Researcher: The target is an HTH arsR-type domain-containing protein from Bacillus.

Target sequence: MTNVFYMELNDLNHELERSAEILRVLAHPVRLQIVHQLVRKQTLNVTELQQILTLPQSTVSQHLHKMRNHKVLSHERKGTEVFYRVDDKQVKQALYVLMG

Starting minibinder sequence: SFMKKVIKKLKKGFKLKDIKEIKKFLIKIMKEGRKEAEKEGDKEILKMVLDAMFAYLAKLGYSEKEIKEILKEVANN

Here is the predicted structure of the unmutated complex.
Amino acid sequence: MTNVFYMELNDLNHELERSAEILRVLAHPVRLQIVHQLVRKQTLNVTELQQILTLPQSTVSQHLHKMRNHKVLSHERKGTEVFYRVDDKQVKQALYVLMG
Amino acid sequence: SFMKKVIKKLKKGFKLKDIKEIKKFLIKIMKEGRKEAEKEGDKEILKMVLDAMFAYLAKLGYSEKEIKEILKEVANN
Repeated sequence: MTNVFYMELNDLNHELERSAEILRVLAHPVRLQIVHQLVRKQTLNVTELQQILTLPQSTVSQHLHKMRNHKVLSHERKGTEVFYRVDDKQVKQALYVLMG
Repeated sequence: SFMKKVIKKLKKGFKLKDIKEIKKFLIKIMKEGRKEAEKEGDKEILKMVLDAMFAYLAKLGYSEKEIKEILKEVANN
């Protein structure tokens, strides 16, 4: 059986590990809400997320740093503010299945 | 788009309970994904399909270890 688009075993293992990482990061109610809001509104800063979630800044920042470190979120500095967004297509597909 | 169709199918598949039927269902979707990836010349489609399937199985309650085993079987079929 030959198909040019079958994934090699090493590539499959790598992709499955990334998928697991994404889901572990999203397996928290606050983080799932953050990413849901970012997909809907495209980009938000910490203050906006604080207001939407009604949570302390330190709590929101902690979740944002975790998601950024695992590359679930991207960030961009605009002046003195840092804005977050979901750019990863694979993260978006997982979200659509989980929430949608 | 193709991925929108895949997501829609996976959501309809949340009613499936039997692992044999789930595997057959996912094998069909994986075959569609391979055809689309070949048609478009874009292997990222396969990664997106795998991520969507991973999330689907996680929502059904399978463990990470079980999901990896299931998806290795599906991807090699």

Modeller: All the structures and outcomes here are computed predictions, plausible but not confirmed by measurement.

Researcher: In the binder's first helix, Lys11 hydrogen-bonds to the backbone of target Tyr96. What does K11I do?

Modeller: Predicted affinity is essentially unchanged, so the starting design stays. Ile11 rests against target Gly100, and binder Phe14 now reaches target Val97. The added packing may offset the lost hydrogen bond.

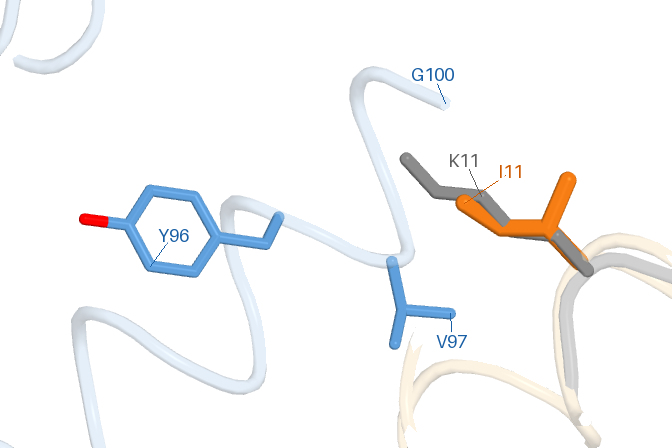
K11I with the old side chain in gray, the new one in orange, and target Tyr96, Val97 and Gly100 in blue. Throughout, dashed lines are the polar contacts of just the one model drawn; the description keeps to bonds found in a majority of the models.

Researcher: Binder Phe25, in helix 2, has no consistent contact with the target. What about F25L?

Modeller: Predicted affinity rises, making this candidate the best design so far, and Leu25 is carried forward. Leucine has no lasting target contact either, so the interface doesn't explain the gain. It may fit the binder's own fold better.

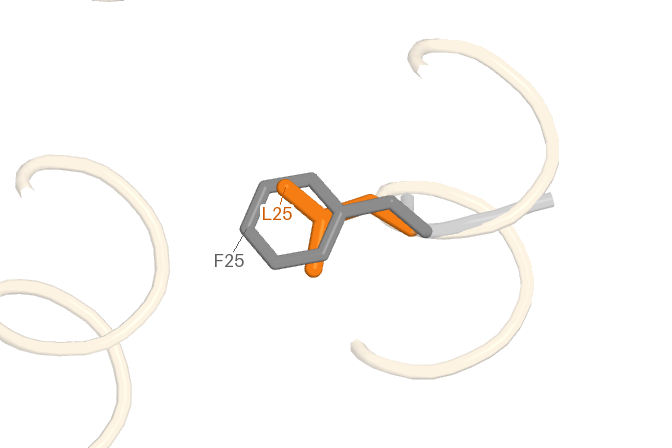
F25L, with no target residue near enough to be drawn.

Researcher: In helix 3, binder Met48 lies against target Lys89 and Gln93. How does M48N fare?

Modeller: Predicted affinity falls sharply, and the edit is dropped. The binder can no longer be placed reliably, so its new contacts are unknown. Short, polar asparagine probably cannot cover the carbon-rich stems of those target side chains.

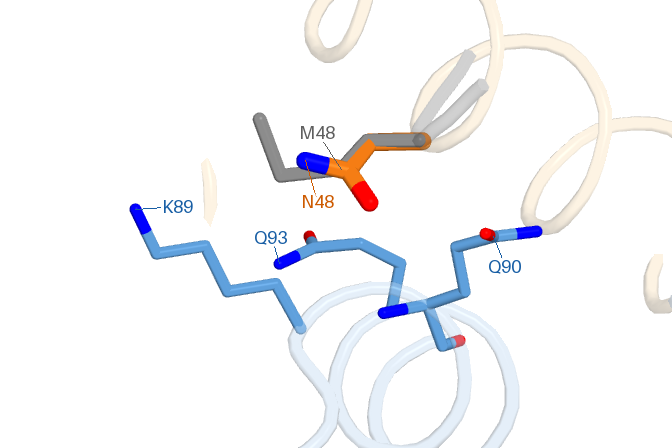
M48N laid onto the earlier design's pose, beside target Lys89, Gln90 and Gln93.

Researcher: Binder Ala55, also in helix 3, sits among target Leu23, Ala94, Val97 and Leu98. What happens with A55V?

Modeller: It is predicted to destabilize the complex, so alanine stays. Valine touches the same residues, and the backbone of binder Met48 gains a hydrogen bond to target Gln93. However, binder Met3 and Leu46 lose target Gln93 and Met7, respectively, and binder Lys47 loses its salt bridge to target Glu15. The extra bulk seems to shift the binder.

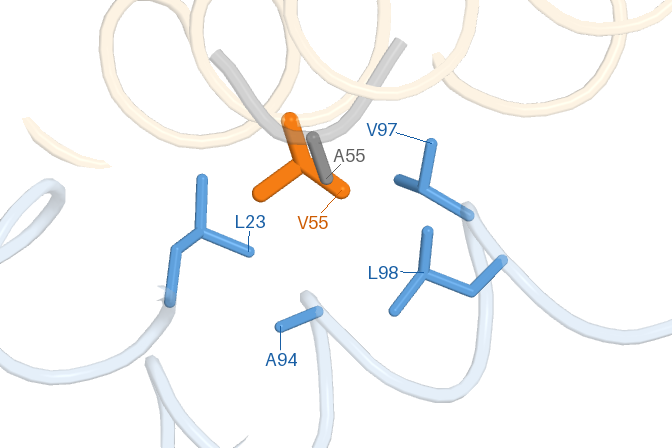
A55V among target Leu23, Ala94, Val97 and Leu98.

Researcher: On the same helix, binder Leu50 touches target Met7 and Leu12. What does L50Y give?

Modeller: A large decrease in predicted affinity, so Leu50 is retained. No dependable arrangement of the complex emerges. Tyrosine's rigid ring and polar hydroxyl may be hard to accommodate on this greasy patch.

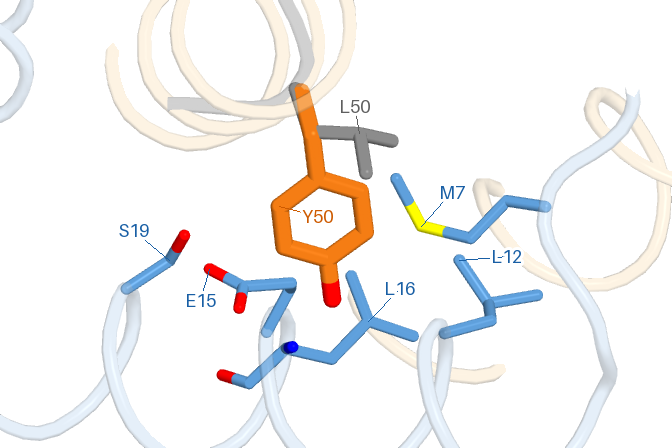
L50Y placed on the earlier design's pose, with target Met7, Leu12, Glu15, Leu16 and Ser19.

Researcher: Back at binder Met48, against target Lys89 and Gln93, what about M48S?

Modeller: This edit is predicted to destabilize the complex severely and is discarded. As with asparagine, the binder's placement becomes uncertain. Serine is smaller still, which supports the idea that this position needs substantial packing surface.

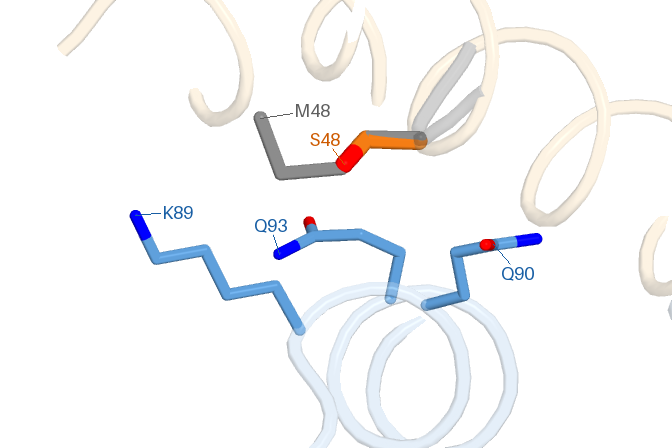
M48S overlaid on the earlier design's pose, near target Lys89, Gln90 and Gln93.

Researcher: And A55I, where the binder's alanine meets target Leu23, Ala94, Val97 and Leu98?

Modeller: Predicted affinity decreases, and Ala55 remains. Isoleucine keeps those neighbours, while target Gln93 gains contact with binder Ala52 and hydrogen bonds to binder Asp51 and the Met48 backbone. Meanwhile, binder Met3, Ile7 and Leu46 part from target Gln93, Tyr96 and Met7, respectively. Again, a branched side chain appears to rearrange the interface at a net cost.

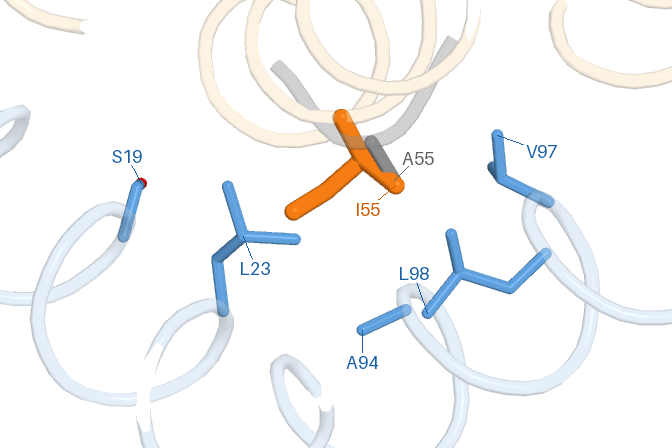
A55I with target Ser19, Leu23, Ala94, Val97 and Leu98.

Researcher: Binder Phe54, in helix 3, covers target Leu16, Ser19 and Ala20. What is the effect of F54Q?

Modeller: Predicted affinity falls steeply, so phenylalanine is kept. The modelled complex is too uncertain to assign contacts. Glutamine puts a polar amide in place of a broad hydrophobic ring, which probably removes an anchor on this target helix.

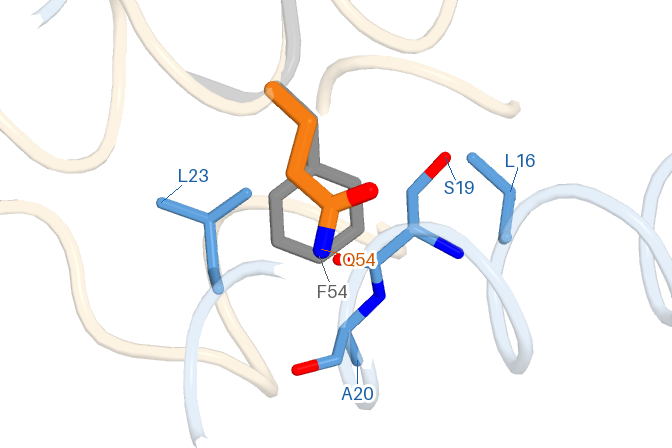
F54Q laid onto the earlier design's pose, facing target Leu16, Ser19, Ala20 and Leu23.

Researcher: How does M48Y compare, replacing the binder methionine that touches target Lys89 and Gln93?

Modeller: Predicted affinity holds about level, and the best design so far keeps Met48. Tyrosine maintains both contacts and adds target Gln90, which binder Lys47 lets go. Binder Lys11 and Arg34 gain hydrogen bonds to the target backbone at Met99 and Phe5, respectively. Taken with asparagine and serine, this suggests that size and nonpolar surface matter more than methionine itself.

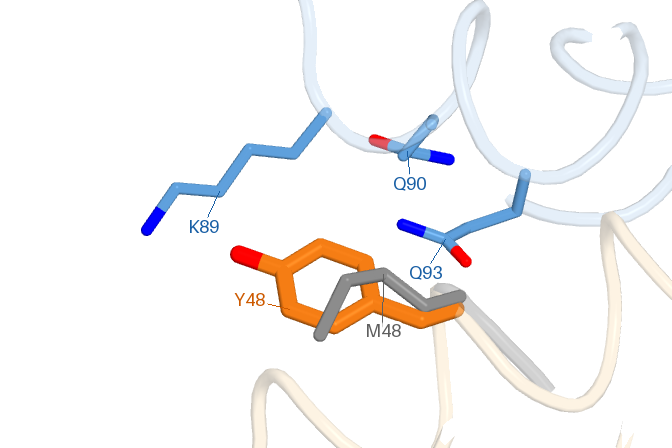
M48Y beside target Lys89, Gln90 and Gln93.

Researcher: Binder Tyr56, in helix 3, only grazes target Val97. What follows from Y56L?

Modeller: It is predicted to destabilize the complex greatly and is not adopted. Leucine also just brushes Val97, but binder Ile7 and Lys11 lose their hold on target Tyr96, and binder Asp51 loses its hydrogen bond to target Gln90. The ring may brace the binder's helices, positioning other residues for contact.

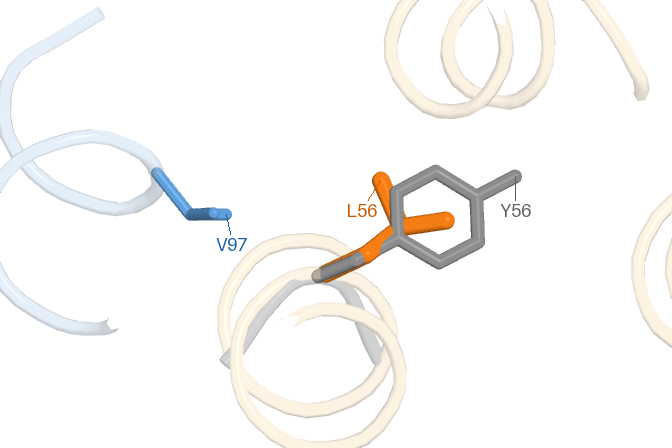
Y56L near target Val97.

Researcher: Binder Asp51, in helix 3, hydrogen-bonds to target Ser19 and Gln90 and leans on the latter. What does D51A do?

Modeller: Predicted affinity increases, and this candidate, carrying F25L and D51A, becomes the best design so far. Alanine still touches Gln90, without either hydrogen bond. Binder Ala58 gains target Leu23, while binder Ala37 and Lys43 lose target Phe5 and binder Leu46 loses target Met7. Stripping water from the charged aspartate may cost more than its hydrogen bonds repay.

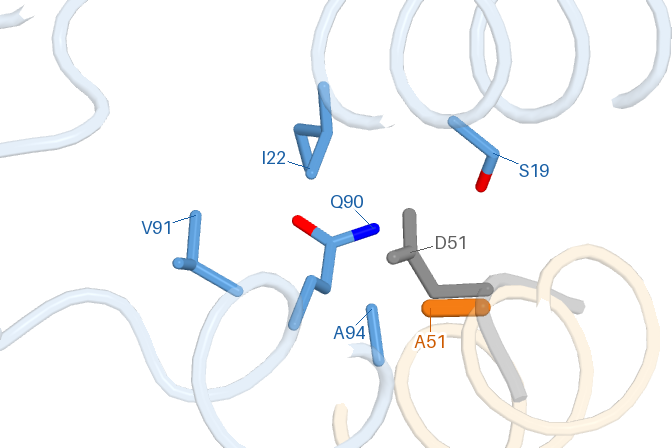
D51A with target Ser19, Ile22, Gln90, Val91 and Ala94.

Researcher: Binder Leu46, early in helix 3, now rests on target Phe5. What about L46Y?

Modeller: There is no appreciable change in predicted affinity, so leucine stays. Tyrosine only skims target Leu12, and binder Ala58 loses target Leu23. The contact between Leu46 and target Phe5 appears dispensable.

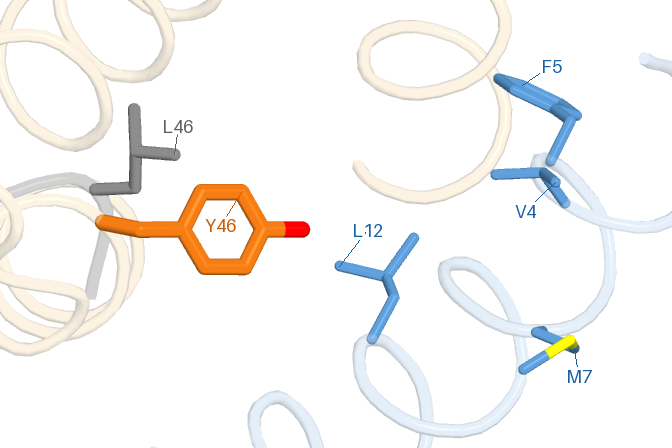
L46Y near target Val4, Phe5, Met7 and Leu12.

Researcher: In the best design so far, Glu38 in helix 2 has no stable target contact. How does E38D fare?

Modeller: Predicted affinity is much the same, and the edit is left out. Aspartate keeps the negative charge and does touch target Phe5, but that contact with a loop apparently adds little.

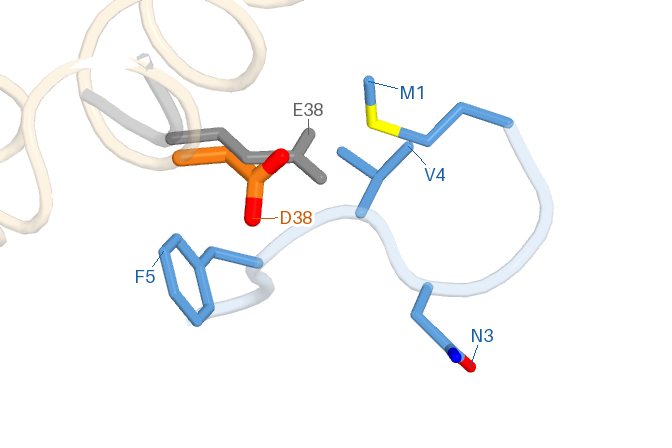
E38D with target Met1, Asn3, Val4 and Phe5.

Researcher: Binder Lys59, late in helix 3, lies against target Leu98 and hydrogen-bonds to its backbone. What happens with K59E?

Modeller: Predicted affinity decreases drastically, so Lys59 is retained. This candidate has no trustworthy bound arrangement. Glutamate cannot donate lysine's hydrogen bond, and its negative charge probably suits the exposed carbonyl oxygens at the end of the target helix poorly.

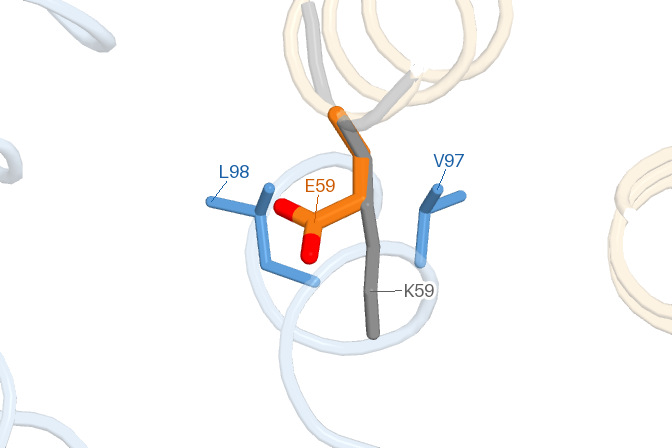
K59E placed on the earlier design's pose, beside target Val97 and Leu98.

Researcher: Binder Leu10, in helix 1, makes marginal contact with target Val97. And L10F?

Modeller: Predicted affinity hardly moves, and Leu10 remains. Phenylalanine finds no consistent target partner, and binder Lys11 loses its hydrogen bond to the backbone of target Tyr96. As K11I also suggests, that bond seems not to be essential.

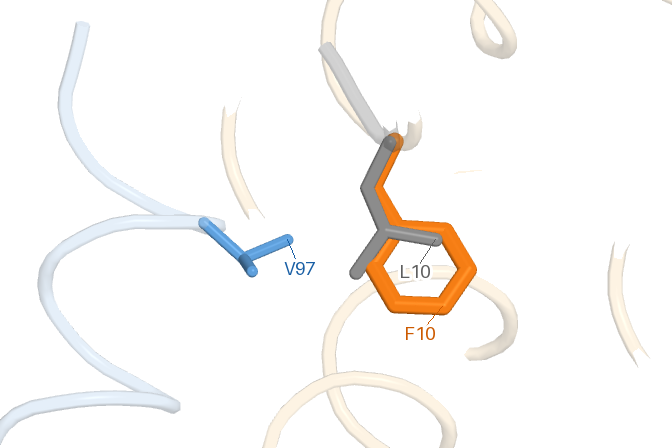
L10F near target Val97.

Researcher: Binder Ala55 now touches target Ala94, Val97 and Leu98. What does A55W bring?

Modeller: A steep fall in predicted affinity, so the edit is rejected. Tryptophan keeps those contacts and also reaches target Ser19, Ile22, Leu23 and Gln93. Binder Ala37 and Lys43 regain target Phe5, and the binder's Met48 backbone bonds to target Gln93, but binder Met3 and Lys47 lose target Gln93 and Gln90, respectively. The ring's wider reach probably reflects crowding in a space suited to alanine.

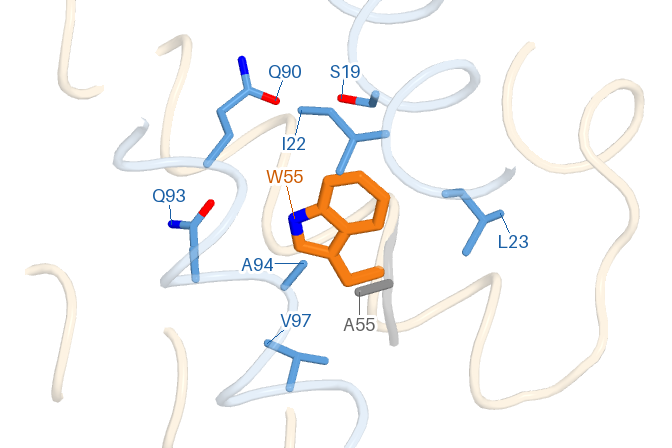
A55W among target Ser19, Ile22, Leu23, Gln90, Gln93, Ala94 and Val97.

Researcher: Returning to binder Tyr56 and its light touch on target Val97, what about Y56F?

Modeller: Predicted affinity stays about where it is, and tyrosine is kept. Phenylalanine brushes Val97 just as lightly. Set beside Y56L, this suggests that the aromatic ring matters and the hydroxyl contributes little.

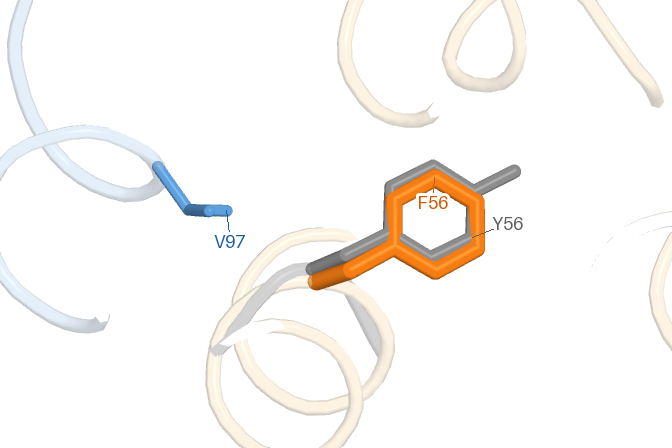
Y56F beside target Val97.

Researcher: Binder Ala75, in helix 4, contacts target Leu12. How does A75F do?

Modeller: The predicted stability of the complex is similar, so alanine stays. Phenylalanine meets the same Leu12 and gains no other partner. There seems to be room near the binder's end, but little reward for filling it.

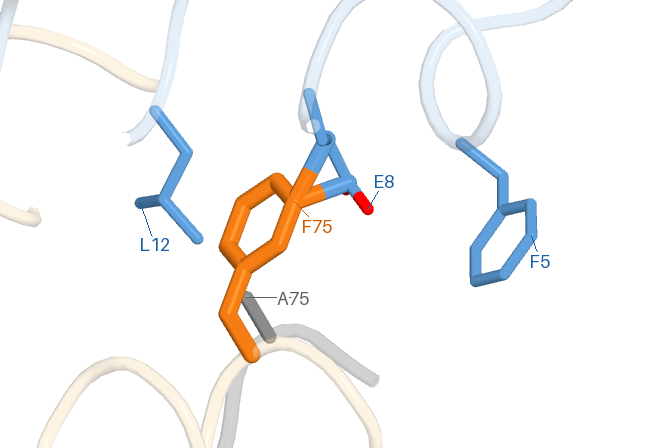
A75F with target Phe5, Glu8 and Leu12.

Researcher: What about E38K, reversing the charge of binder Glu38, which lacks a regular target partner?

Modeller: Predicted affinity is effectively unaltered, and Glu38 is retained. Lysine makes no lasting target contact either, and binder Leu46 loses target Phe5. With both aspartate and lysine tolerated, charge seems unimportant here.

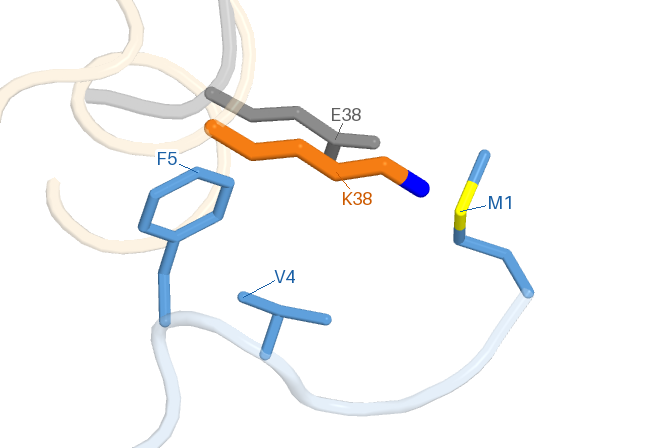
E38K near target Met1, Val4 and Phe5.

Researcher: Which design is best overall?

Modeller: The one carrying F25L and D51A. Its predicted affinity rises far above that of the starting design, and its interface is modelled with confidence.

Final sequence: SFMKKVIKKLKKGFKLKDIKEIKKLLIKIMKEGRKEAEKEGDKEILKMVLAAMFAYLAKLGYSEKEIKEILKEVANN

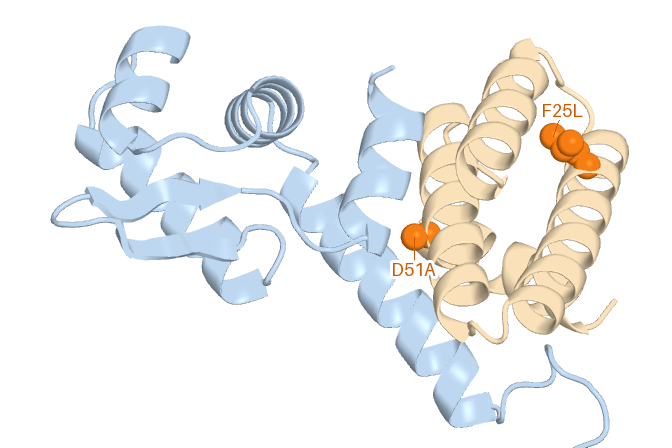
The whole final complex, with the target in pale blue, the binder in pale orange, and the side chains changed by F25L and D51A as orange spheres.

Researcher: What does this target want from a binder?

Modeller: The predictions favor a close-fitting, largely nonpolar face on binder helix 3. Leu50 meets target Leu12, the Phe54 ring covers target Leu16, Ser19, Ala20 and Leu23, and small Ala55 fits against target Ala94, Val97 and Leu98. They also favor a large side chain, methionine or tyrosine, at binder position 48 against target Lys89 and Gln93, alanine over aspartate at 51, and lysine at 59 to bond with the backbone of target Leu98.

Behind that face, the preference is for an aromatic ring at binder position 56 and leucine over phenylalanine at 25, perhaps to support the fold. In helix 4, binder Glu64 and Lys68 form modelled salt bridges with target Arg24 and Glu17, respectively, and binder Leu71 touches target Leu16, though no edit tests their importance. The edits at binder positions 10, 11, 38, 46 and 75 make little predicted difference.

The predictions favor binders that avoid short polar residues at 48, tyrosine at 50, glutamine at 54, extra bulk at 55, loss of the ring at 56 and charge reversal at 59.